Fitting an antibody to an adenylate-forming enzyme

How do you grip a surface that is both charged and greasy? This site, on a class I adenylate-forming enzyme family protein from Actinomycetes, mixes arginines, lysines and carboxylates with tyrosines and small hydrophobic side chains. A binder has to cover the nonpolar parts while compensating any polar group it takes away from water.

The target sequence: TKDADGYYTIVDRKKDLIIRGGYNVYPREVEEILYQHPAVAEAAVIGIQHAELGEEVGAAVALKPGAEVDPEELKNFVRDRLAAYKYPRSVWLVDALPKGPTGKILRRKVERSE

The starting design, an antibody Fv: VH: DVQLQESGPSLVKPSQTLSLTCSVTGDSIKIGIWSWIRKFPGNRLEYMGYVDDDGNTFYNPSLKSRISITRDTSKNQYYLDLNSVTTEDTATYYCANQNGLYWGQGTLVTVSA VL: DIVLTQSPATLSVTPGNSVSLSCRASQSVIDKLHWYQQKSHESPRLLIKYASERISGIPSRFRGRGRGTRFRLSINSVETEDFGMYFCQQIHNKSGTFGGGTKLEIK

Co-folded model of the target and the binder:
């Protein structure tokens, strides 16, 4: 990854934008809203391949220890706080998100579990 | 090609409900966000609200108690109901997708006794 | 809610000259601002999305700029078909607010 640090940076920057049916959705903007939910420990927002839209907005969420939350509640939480094109249509819970050596979440390694 | 077409009455009496239909061809309304916008005399545009992919709605607060937006995905149509109209609701009504690429041609609705 | 103020209300211009239209938001919309043109008896036509992204088929004389609360639409060398109303719209929040419009008319 050291020789590929520049490549990872370039690839990560290319994944800073989800285009949902012509709408620009920034994963960080959606992630920041998810972090406002008291049950959320970590979140990664990604584009999911979609036949008609090109991409759909999805979110993988790890909860704080002992927290229990329906993924639908997390979806609605974002829906209530952002414009309609931005909220994830798919939210799934994970035990932990993939991380690099610095502890930063590696969005490109997040996979849809459902 | 995506096309939107408004239909409904051109004249509505005060206190009645204005009901319009938007018929969509070339795209499925199950996907995306579908809006109603109106233009008043004097060229002011007002965003009225939308229905989204999950069937959730948003209504302009100035209209919240009077407005309803619904859809019928089997007919690929969505609808506007505006209750208790007054002459101040006279406007050209447009349906449009929310990203602004596709608009209907508009239908003038006059509210008059 | 977010208020968009467009200025001037009317802009008179001789074809061939360049103009700049202003849209100011009461709070930041980041880059979530669209520009529309509406000619008499027509539906609005999207020109610019996300402040600066020209829609396919829109002439290059139309250029959008801005971020945050201040946005401008420039039209270089105005042509006779450009006269009409211009509206900005924010899509930062659910309200989808429109500005009051600028009328571009022949001088």
């Amino acid at each position: 990854t050291k020789d590929a640090d520049g490549y990872y940076t370039i690839v990560d920057r290319k994944k800073d934008l989800i285009i949902r049916g012509g709408y620009n959705v920034y994963p960080r903007e959606v992630e920041e809203i998810l972090y406002q939910h008291p049950a959320v420990a970590e979140a990664a927002v990604i584009g999911i391949q979609h036949a008609e839209l090109g991409e759909e907005v999805g979110a993988a969420v790890a909860l704080k220890p002992g927290a229990e939350v329906d993924p639908e509640e997390l979806k609605n939480f974002v829906r209530d706080r952002l414009a309609a094109y931005k909220y994830p249509r798919s939210v799934w819970l994970v035990d932990a998100l993939p991380k690099g050596p610095t502890g930063k979440i590696l969005r490109r390694k997040v996979e849809r579990s459902e | 090609d995506v096309q939107l077409q408004e239909s409904g009455p051109s004249l509505v009496k005060p206190s009645q409900t204005l009901s319009l239909t938007c018929s969509v061809t070339g795209d499925s309304i199950k996907i995306g966000i579908w809006s109603w916008i109106r233009k008043f005399p004097g060229n002011r545009l007002e965003y009225m609200g939308y229905v989204d992919d999950d069937g959730n709605t948003f209504y302009n607060p100035s209209l919240k108690s009077r407005i309803s937006i619904t859809r019928d995905t089997s007919k690929n149509q969505y609808y506007l109901d505006l209750n208790s109209v007054t002459t101040e609701d006279t406007a050209t009504y447009y349906c449009a997708n929310q990203n602004g690429l596709y608009w209907g041609q508009g239908t003038l609705v006059t509210v008059s006794a | 809610d977010i208020v968009l103020t467009q200025s001037p209300a009317t802009l008179s211009v001789t074809p061939g000259n360049s103009v700049s239209l202003s849209c100011r938001a009461s709070q930041s919309v980041i880059d979530k601002l669209h520009w529309y043109q509406q000619k008499s008896h027509e539906s609005p036509r999207l020109l610019i999305k996300y402040a600066s992204e020209r829609i396919s088929g829109i002439p290059s004389r139309f250029r959008g700029r801005g971020r945050g609360t201040r946005f401008r639409l420039s039209i270089n060398s105005v042509e006779t078909e450009d006269f009409g109303m211009y509206f900005c719209q924010q899509i930062h929040n659910k309200s989808g607010t429109f500005g009051g419009g600028t009328k571009l008319e022949i001088k």

Residues are numbered sequentially along each chain, not by an antibody convention. Every structure and binding outcome here is computed, not measured, and may be mistaken. Each variant is built on the running best, initially the starting design, and compared with it.

1. Problem: Heavy-chain I33, in CDR-H1, rests against target Y23, A84 and Y85. How does the I33L variant stack up against the running best on predicted binding?

Solution: Behind it. The variant cannot be placed reliably on the target. Leucine is just as greasy but branches farther from the backbone, so shape may matter here.

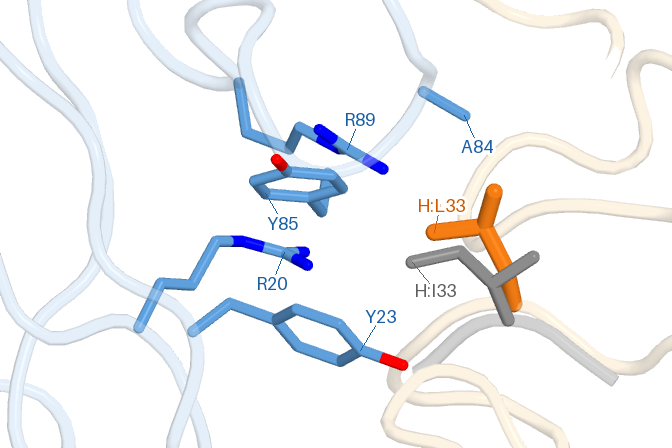
Heavy-chain I33L near target Y23, A84 and Y85, with the old side chain gray, the new one orange and target residues blue. Dashes in these pictures mark polar contacts in a single prediction; the description keeps to bonds found in a majority of the models.

2. Problem: Light-chain E53, in CDR-L2, hydrogen-bonds to target N24. Is the E53H variant predicted to be better, worse or a tie?

Solution: Worse. Its binding geometry is uncertain. Histidine can form hydrogen bonds too, but perhaps lacks glutamate's flexible reach.

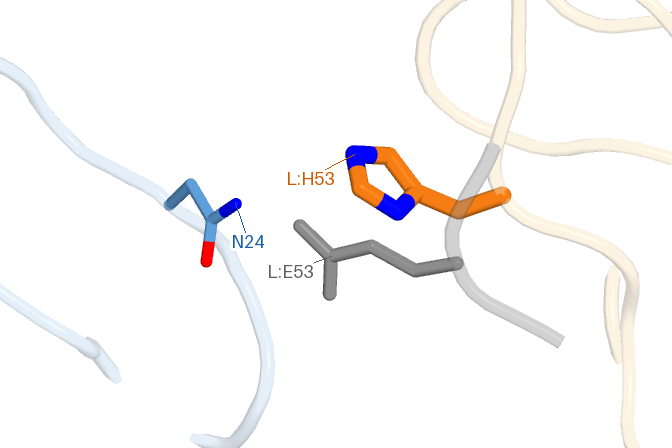
Light-chain E53H beside target N24.

3. Problem: Light-chain D31, in CDR-L1, hydrogen-bonds to target Y26. Is the interaction with the target likely to be reinforced by D31I?

Solution: No, it is likely undermined. No dependable pose emerges. Isoleucine's side chain cannot accept a hydrogen bond, which plausibly leaves the tyrosine without its partner.

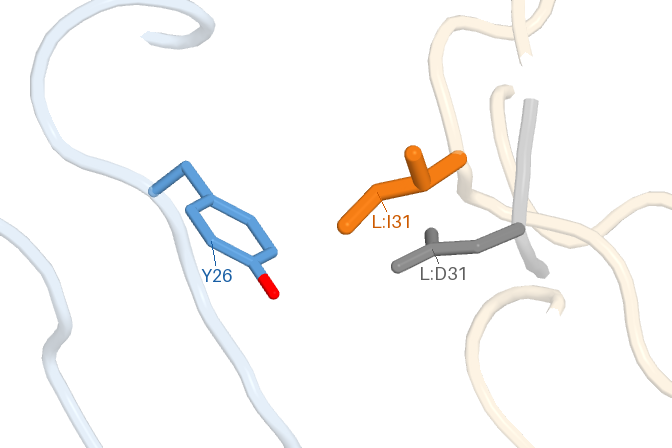
Light-chain D31I beside target Y26.

4. Problem: Heavy-chain D52, in CDR-H2, hydrogen-bonds to target Y87. Does D52Y bring about stronger predicted binding than that of the running best?

Solution: No, predicted binding weakens. The arrangement of the complex becomes doubtful. A large neutral ring may be a poor substitute for a compact carboxylate near the target's arginines.

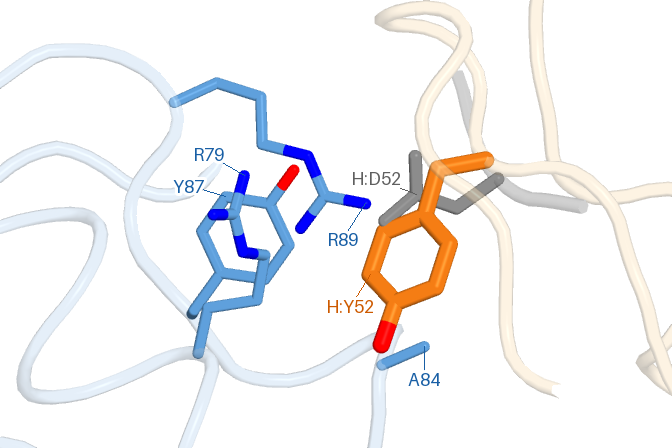
Heavy-chain D52Y with target R79, A84, Y87 and R89.

5. Problem: Light-chain I91, in CDR-L3, lies against target Y85 and hydrogen-bonds to it through its own backbone. Is the I91L variant expected to bind better, worse or the same?

Solution: Worse. There is no trustworthy pose to inspect, but moving the branch point could spoil the fit against the ring.

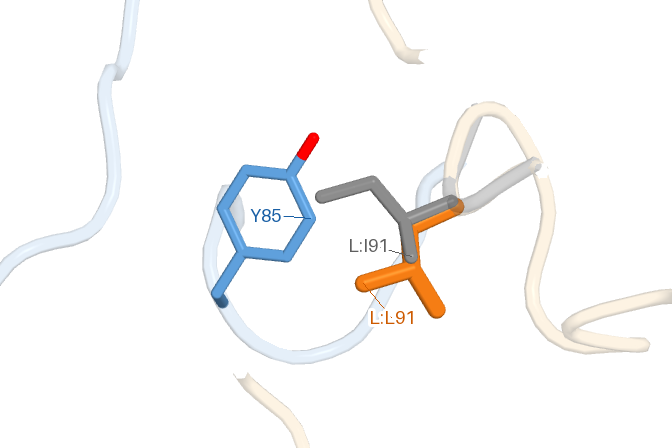
Light-chain I91L beside target Y85, with the variant laid onto the earlier design's pose.

6. Problem: Heavy-chain I31, in CDR-H1, touches target L53. Going by the prediction, is I31G something I'd regret ordering?

Solution: Probably; predicted binding gets worse. The variant finds no convincing placement. Glycine removes the hydrophobic side chain and may also loosen the loop.

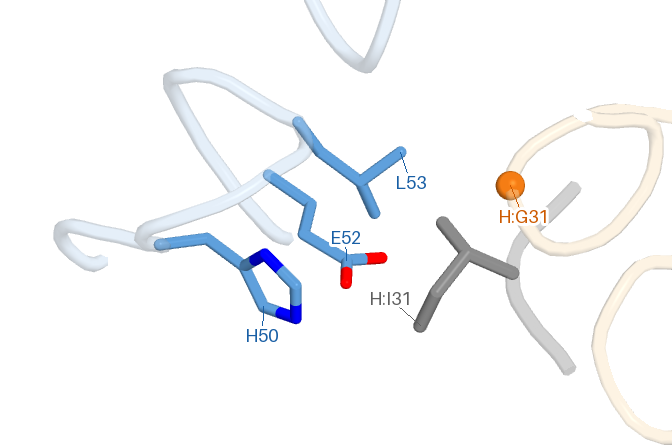
Heavy-chain I31G with target H50, E52 and L53.

7. Problem: Heavy-chain D53, in CDR-H2, forms salt bridges with target R20 and R89. Where does the D53R variant stand against the running best on predicted binding?

Solution: Behind it. The pose is unresolved, but the chemistry suggests a cause: reversing the charge would turn attraction to those arginines into repulsion.

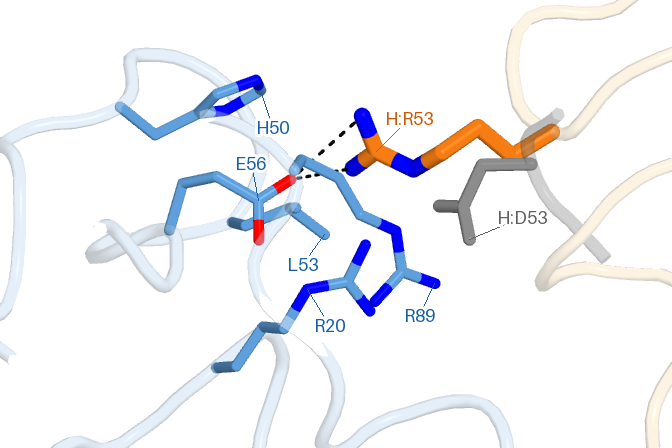
Heavy-chain D53R with target R20, E56 and R89.

8. Problem: Light-chain K49, a framework residue, hydrogen-bonds to the backbone of target G22. Which tag does the prediction give K49Y: better, worse or tie?

Solution: Worse. How this variant would sit is unclear. A rigid ring may not fit where a slender lysine reaches the target backbone.

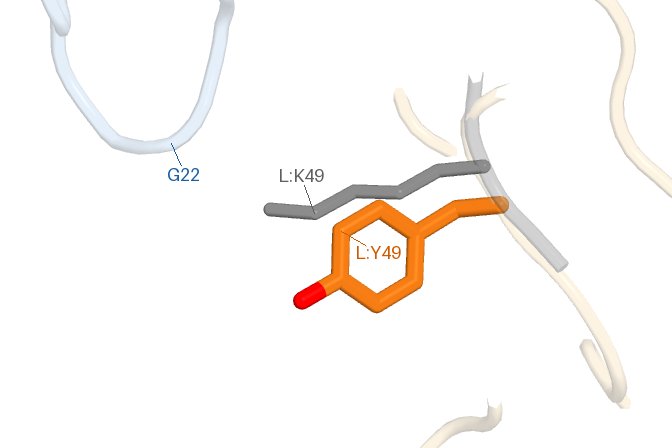
Light-chain K49Y beside target G22.

9. Problem: Heavy-chain N56, in CDR-H2, leans on target R79. Is N56Y likely to reinforce the interaction?

Solution: Yes, likely reinforced. The tyrosine also lies against R79, and light-chain K94 picks up contact with target L82. An aromatic face probably gives arginine a broader surface to rest on than a small amide does. N56Y is carried forward in the running best.

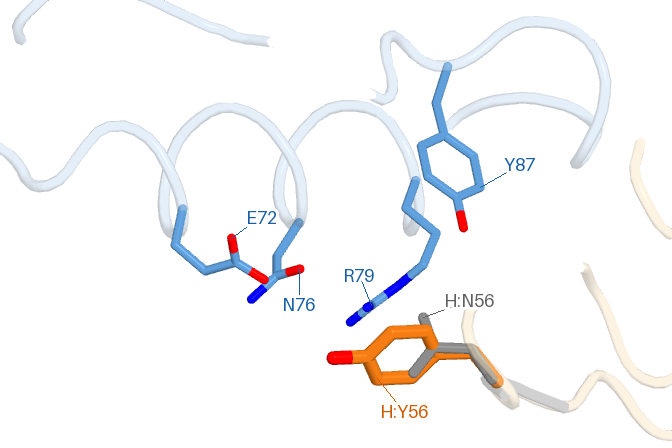
Heavy-chain N56Y with target N76, R79 and Y87.

10. Problem: In the new running best, heavy-chain D52 both touches and hydrogen-bonds to target Y87. Does D52T strengthen predicted binding?

Solution: No, it weakens it. Threonine keeps the hydrogen bond but loses the close packing, and light-chain K94 lets go of target R79, D80 and L82. Tyrosine and threonine both remove a negative charge, so aspartate's charge or shape may count beyond the hydrogen bond.

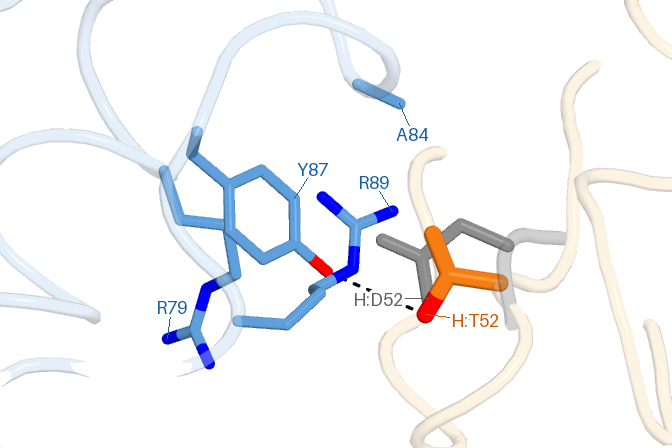
Heavy-chain D52T with target R79, A84, Y87 and R89.

11. Problem: Light-chain I91 still meets target Y85 with both side chain and backbone. Is the I91V variant predicted to bind better, worse or the same?

Solution: Worse. The backbone hydrogen bond survives, but the side-chain contact disappears. Valine branches like isoleucine yet is one carbon smaller, apparently too short to reach the ring.

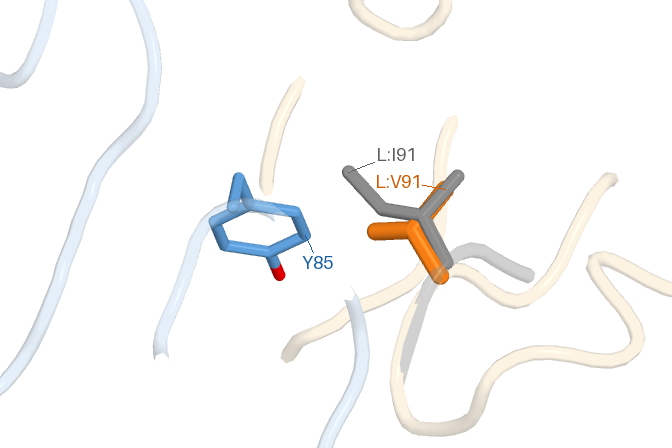
Light-chain I91V beside target Y85.

12. Problem: I91S puts a small polar side chain at that same light-chain contact with target Y85. Would the prediction make me regret ordering it?

Solution: Probably; expected binding drops. The complex has no reliable pose. Taken with leucine and valine, serine suggests that this spot depends on isoleucine's combination of length, branching and hydrophobicity.

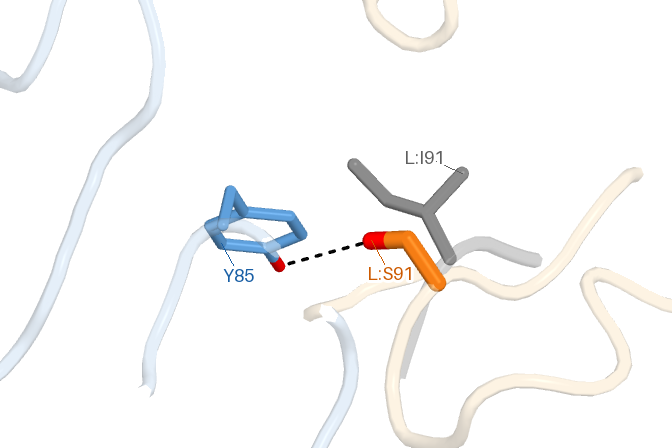
Light-chain I91S beside target Y85.

13. Problem: Light-chain E53 retains its hydrogen bond to target N24. How does the E53Y variant compare with the running best on predicted binding?

Solution: It falls behind. The tyrosine makes no lasting contact with the target. As with histidine, a ring seems a poor replacement for the flexible, charged glutamate.

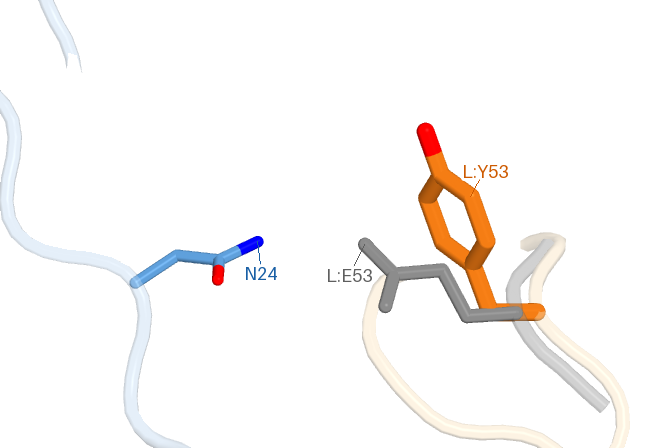
Light-chain E53Y beside target N24.

14. Problem: Heavy-chain I31 contacts only L53 on the target. Does the I31L variant come out better, worse or tied in predicted binding?

Solution: Better. Leucine reaches target H50 and E52 as well as L53, and heavy-chain Q98 gains contact with target Y23. Carrying the bulk farther from the backbone seems to cover more of this target loop. I31L joins N56Y in the running best.

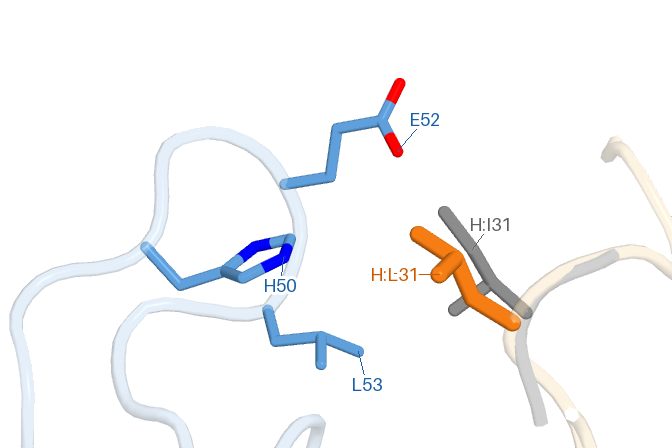
Heavy-chain I31L with target H50, E52 and L53.

15. Problem: Light-chain K32, in CDR-L1, touches target Y26 and forms a salt bridge with E29, while sitting near the target's positive K86. Is K32Y likely to reinforce the interaction?

Solution: Yes, and the predicted gain is large. The tyrosine nestles among target N24, Y26, Y85 and K86 and hydrogen-bonds to the N24 backbone. Filling this space and relieving the repulsion probably outweigh the lost salt bridge.

Elsewhere, heavy-chain Y56 gains a hydrogen bond to target R79, and light-chain Y50 gains one to the target's G22 backbone. Light-chain K94 releases target D80, and light-chain E53 loses its bond to N24, so that bond alone may not explain the earlier E53 results. K32Y is carried forward.

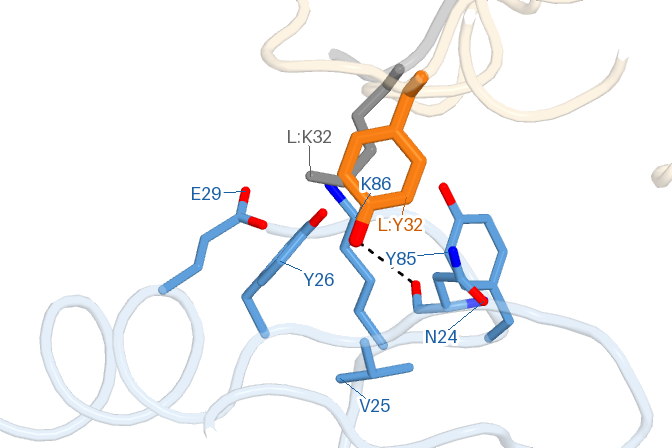
Light-chain K32Y with target N24, Y26, E29, Y85 and K86.

16. Problem: Heavy-chain L31 now rests against target E52 and L53. Does L31Y bring about stronger predicted binding?

Solution: No; it roughly matches the running best. Tyrosine adds target H50, heavy-chain I33 regains target Y23, and heavy-chain D52 forms a salt bridge with target R89, but light-chain Y50 loses its bond to target G22. Perhaps leucine already covers the useful surface, so it stays.

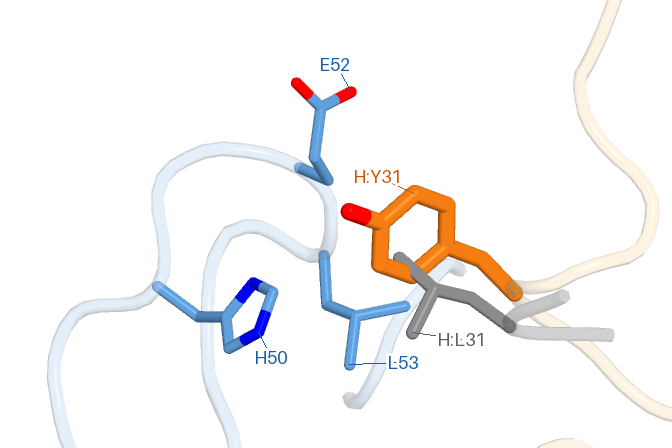
Heavy-chain L31Y with target H50, E52 and L53.

17. Problem: Heavy-chain Y50, in CDR-H2, sits against target A84. Is the Y50R variant expected to bind better, worse or the same?

Solution: About the same. Arginine only grazes A84, while light-chain K94 shifts its hydrogen bond from the backbone of target R79 to that of D80. The tyrosine's contact may contribute little, and the running best is unchanged.

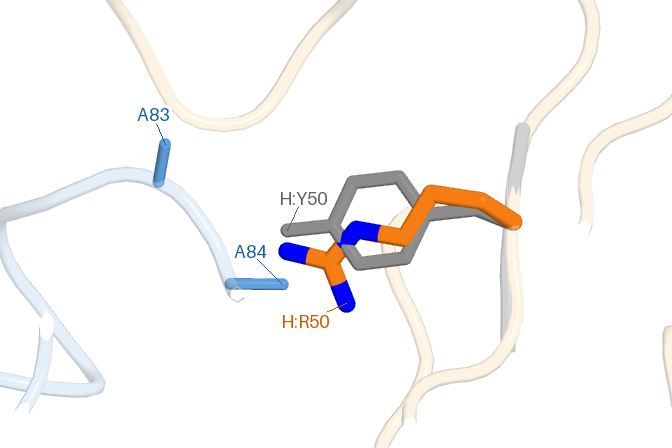
Heavy-chain Y50R with target A83 and A84.

18. Problem: Light-chain Y32 touches target N24, Y26, Y85 and K86 and hydrogen-bonds to the N24 backbone. On predicted binding, is Y32R an order I'd regret?

Solution: Probably; predicted binding gets far worse. Arginine behaves like the original lysine, touching Y26 and pairing with E29 while bringing positive charge near K86. Light-chain K49, E53 and K94 recover hydrogen bonds, but heavy-chain L31, D52 and Y56 lose their respective contact with target L53, contact with A84 and hydrogen bond to R79. Again, a neutral ring seems to suit this space better than a cation.

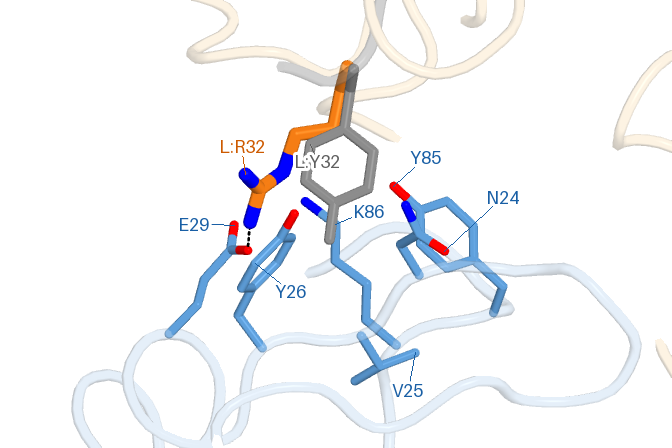
Light-chain Y32R with target N24, Y26, E29, Y85 and K86.

The overall best design carries heavy-chain I31L/N56Y and light-chain K32Y. It is predicted to bind far better than the starting design, and its modelled interface is well defined.

Its sequence: VH: DVQLQESGPSLVKPSQTLSLTCSVTGDSIKLGIWSWIRKFPGNRLEYMGYVDDDGYTFYNPSLKSRISITRDTSKNQYYLDLNSVTTEDTATYYCANQNGLYWGQGTLVTVSA VL: DIVLTQSPATLSVTPGNSVSLSCRASQSVIDYLHWYQQKSHESPRLLIKYASERISGIPSRFRGRGRGTRFRLSINSVETEDFGMYFCQQIHNKSGTFGGGTKLEIK

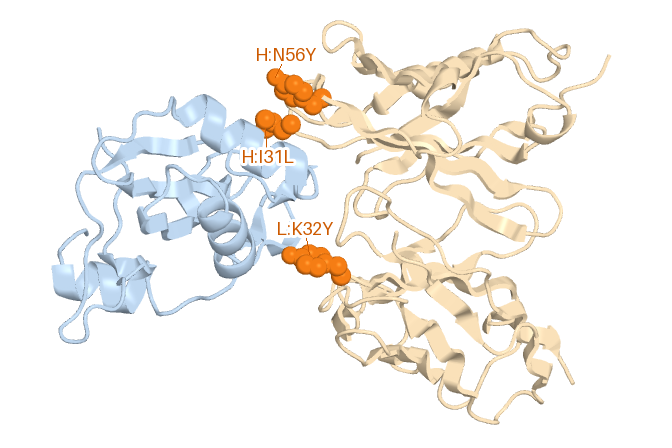
The final complex, with the target pale blue, the binder pale orange and the side chains that differ from the start as orange spheres.

So what does this target want? Above all, the predictions favor tyrosine at light-chain 32, among target N24, Y26, Y85 and K86. They also favor tyrosine at heavy-chain 56 against target R79, and leucine or tyrosine at heavy-chain 31 against target E52 and L53. Around target Y85, they prefer isoleucine at both heavy-chain 33 and light-chain 91.

For polar contacts, the predictions favor aspartate at heavy-chain 52 for target Y87, at heavy-chain 53 for R20 and R89, and at light-chain 31 for Y26. Heavy-chain D54, which pairs with target K75, and the CDR-H3 contacts with target G22 and Y23 also support the modelled interface, though these residues go untested. Heavy-chain 50 accepts either tyrosine or arginine.

The predictions argue against positive charge at light-chain 32 or heavy-chain 53, against shrinking heavy-chain 31 or light-chain 91, and against assuming that leucine can stand in for isoleucine. They also disfavor the rings tried at heavy-chain D52 and light-chain K49 and E53, so aromatic bulk is best reserved for places where the target offers a surface to lie against.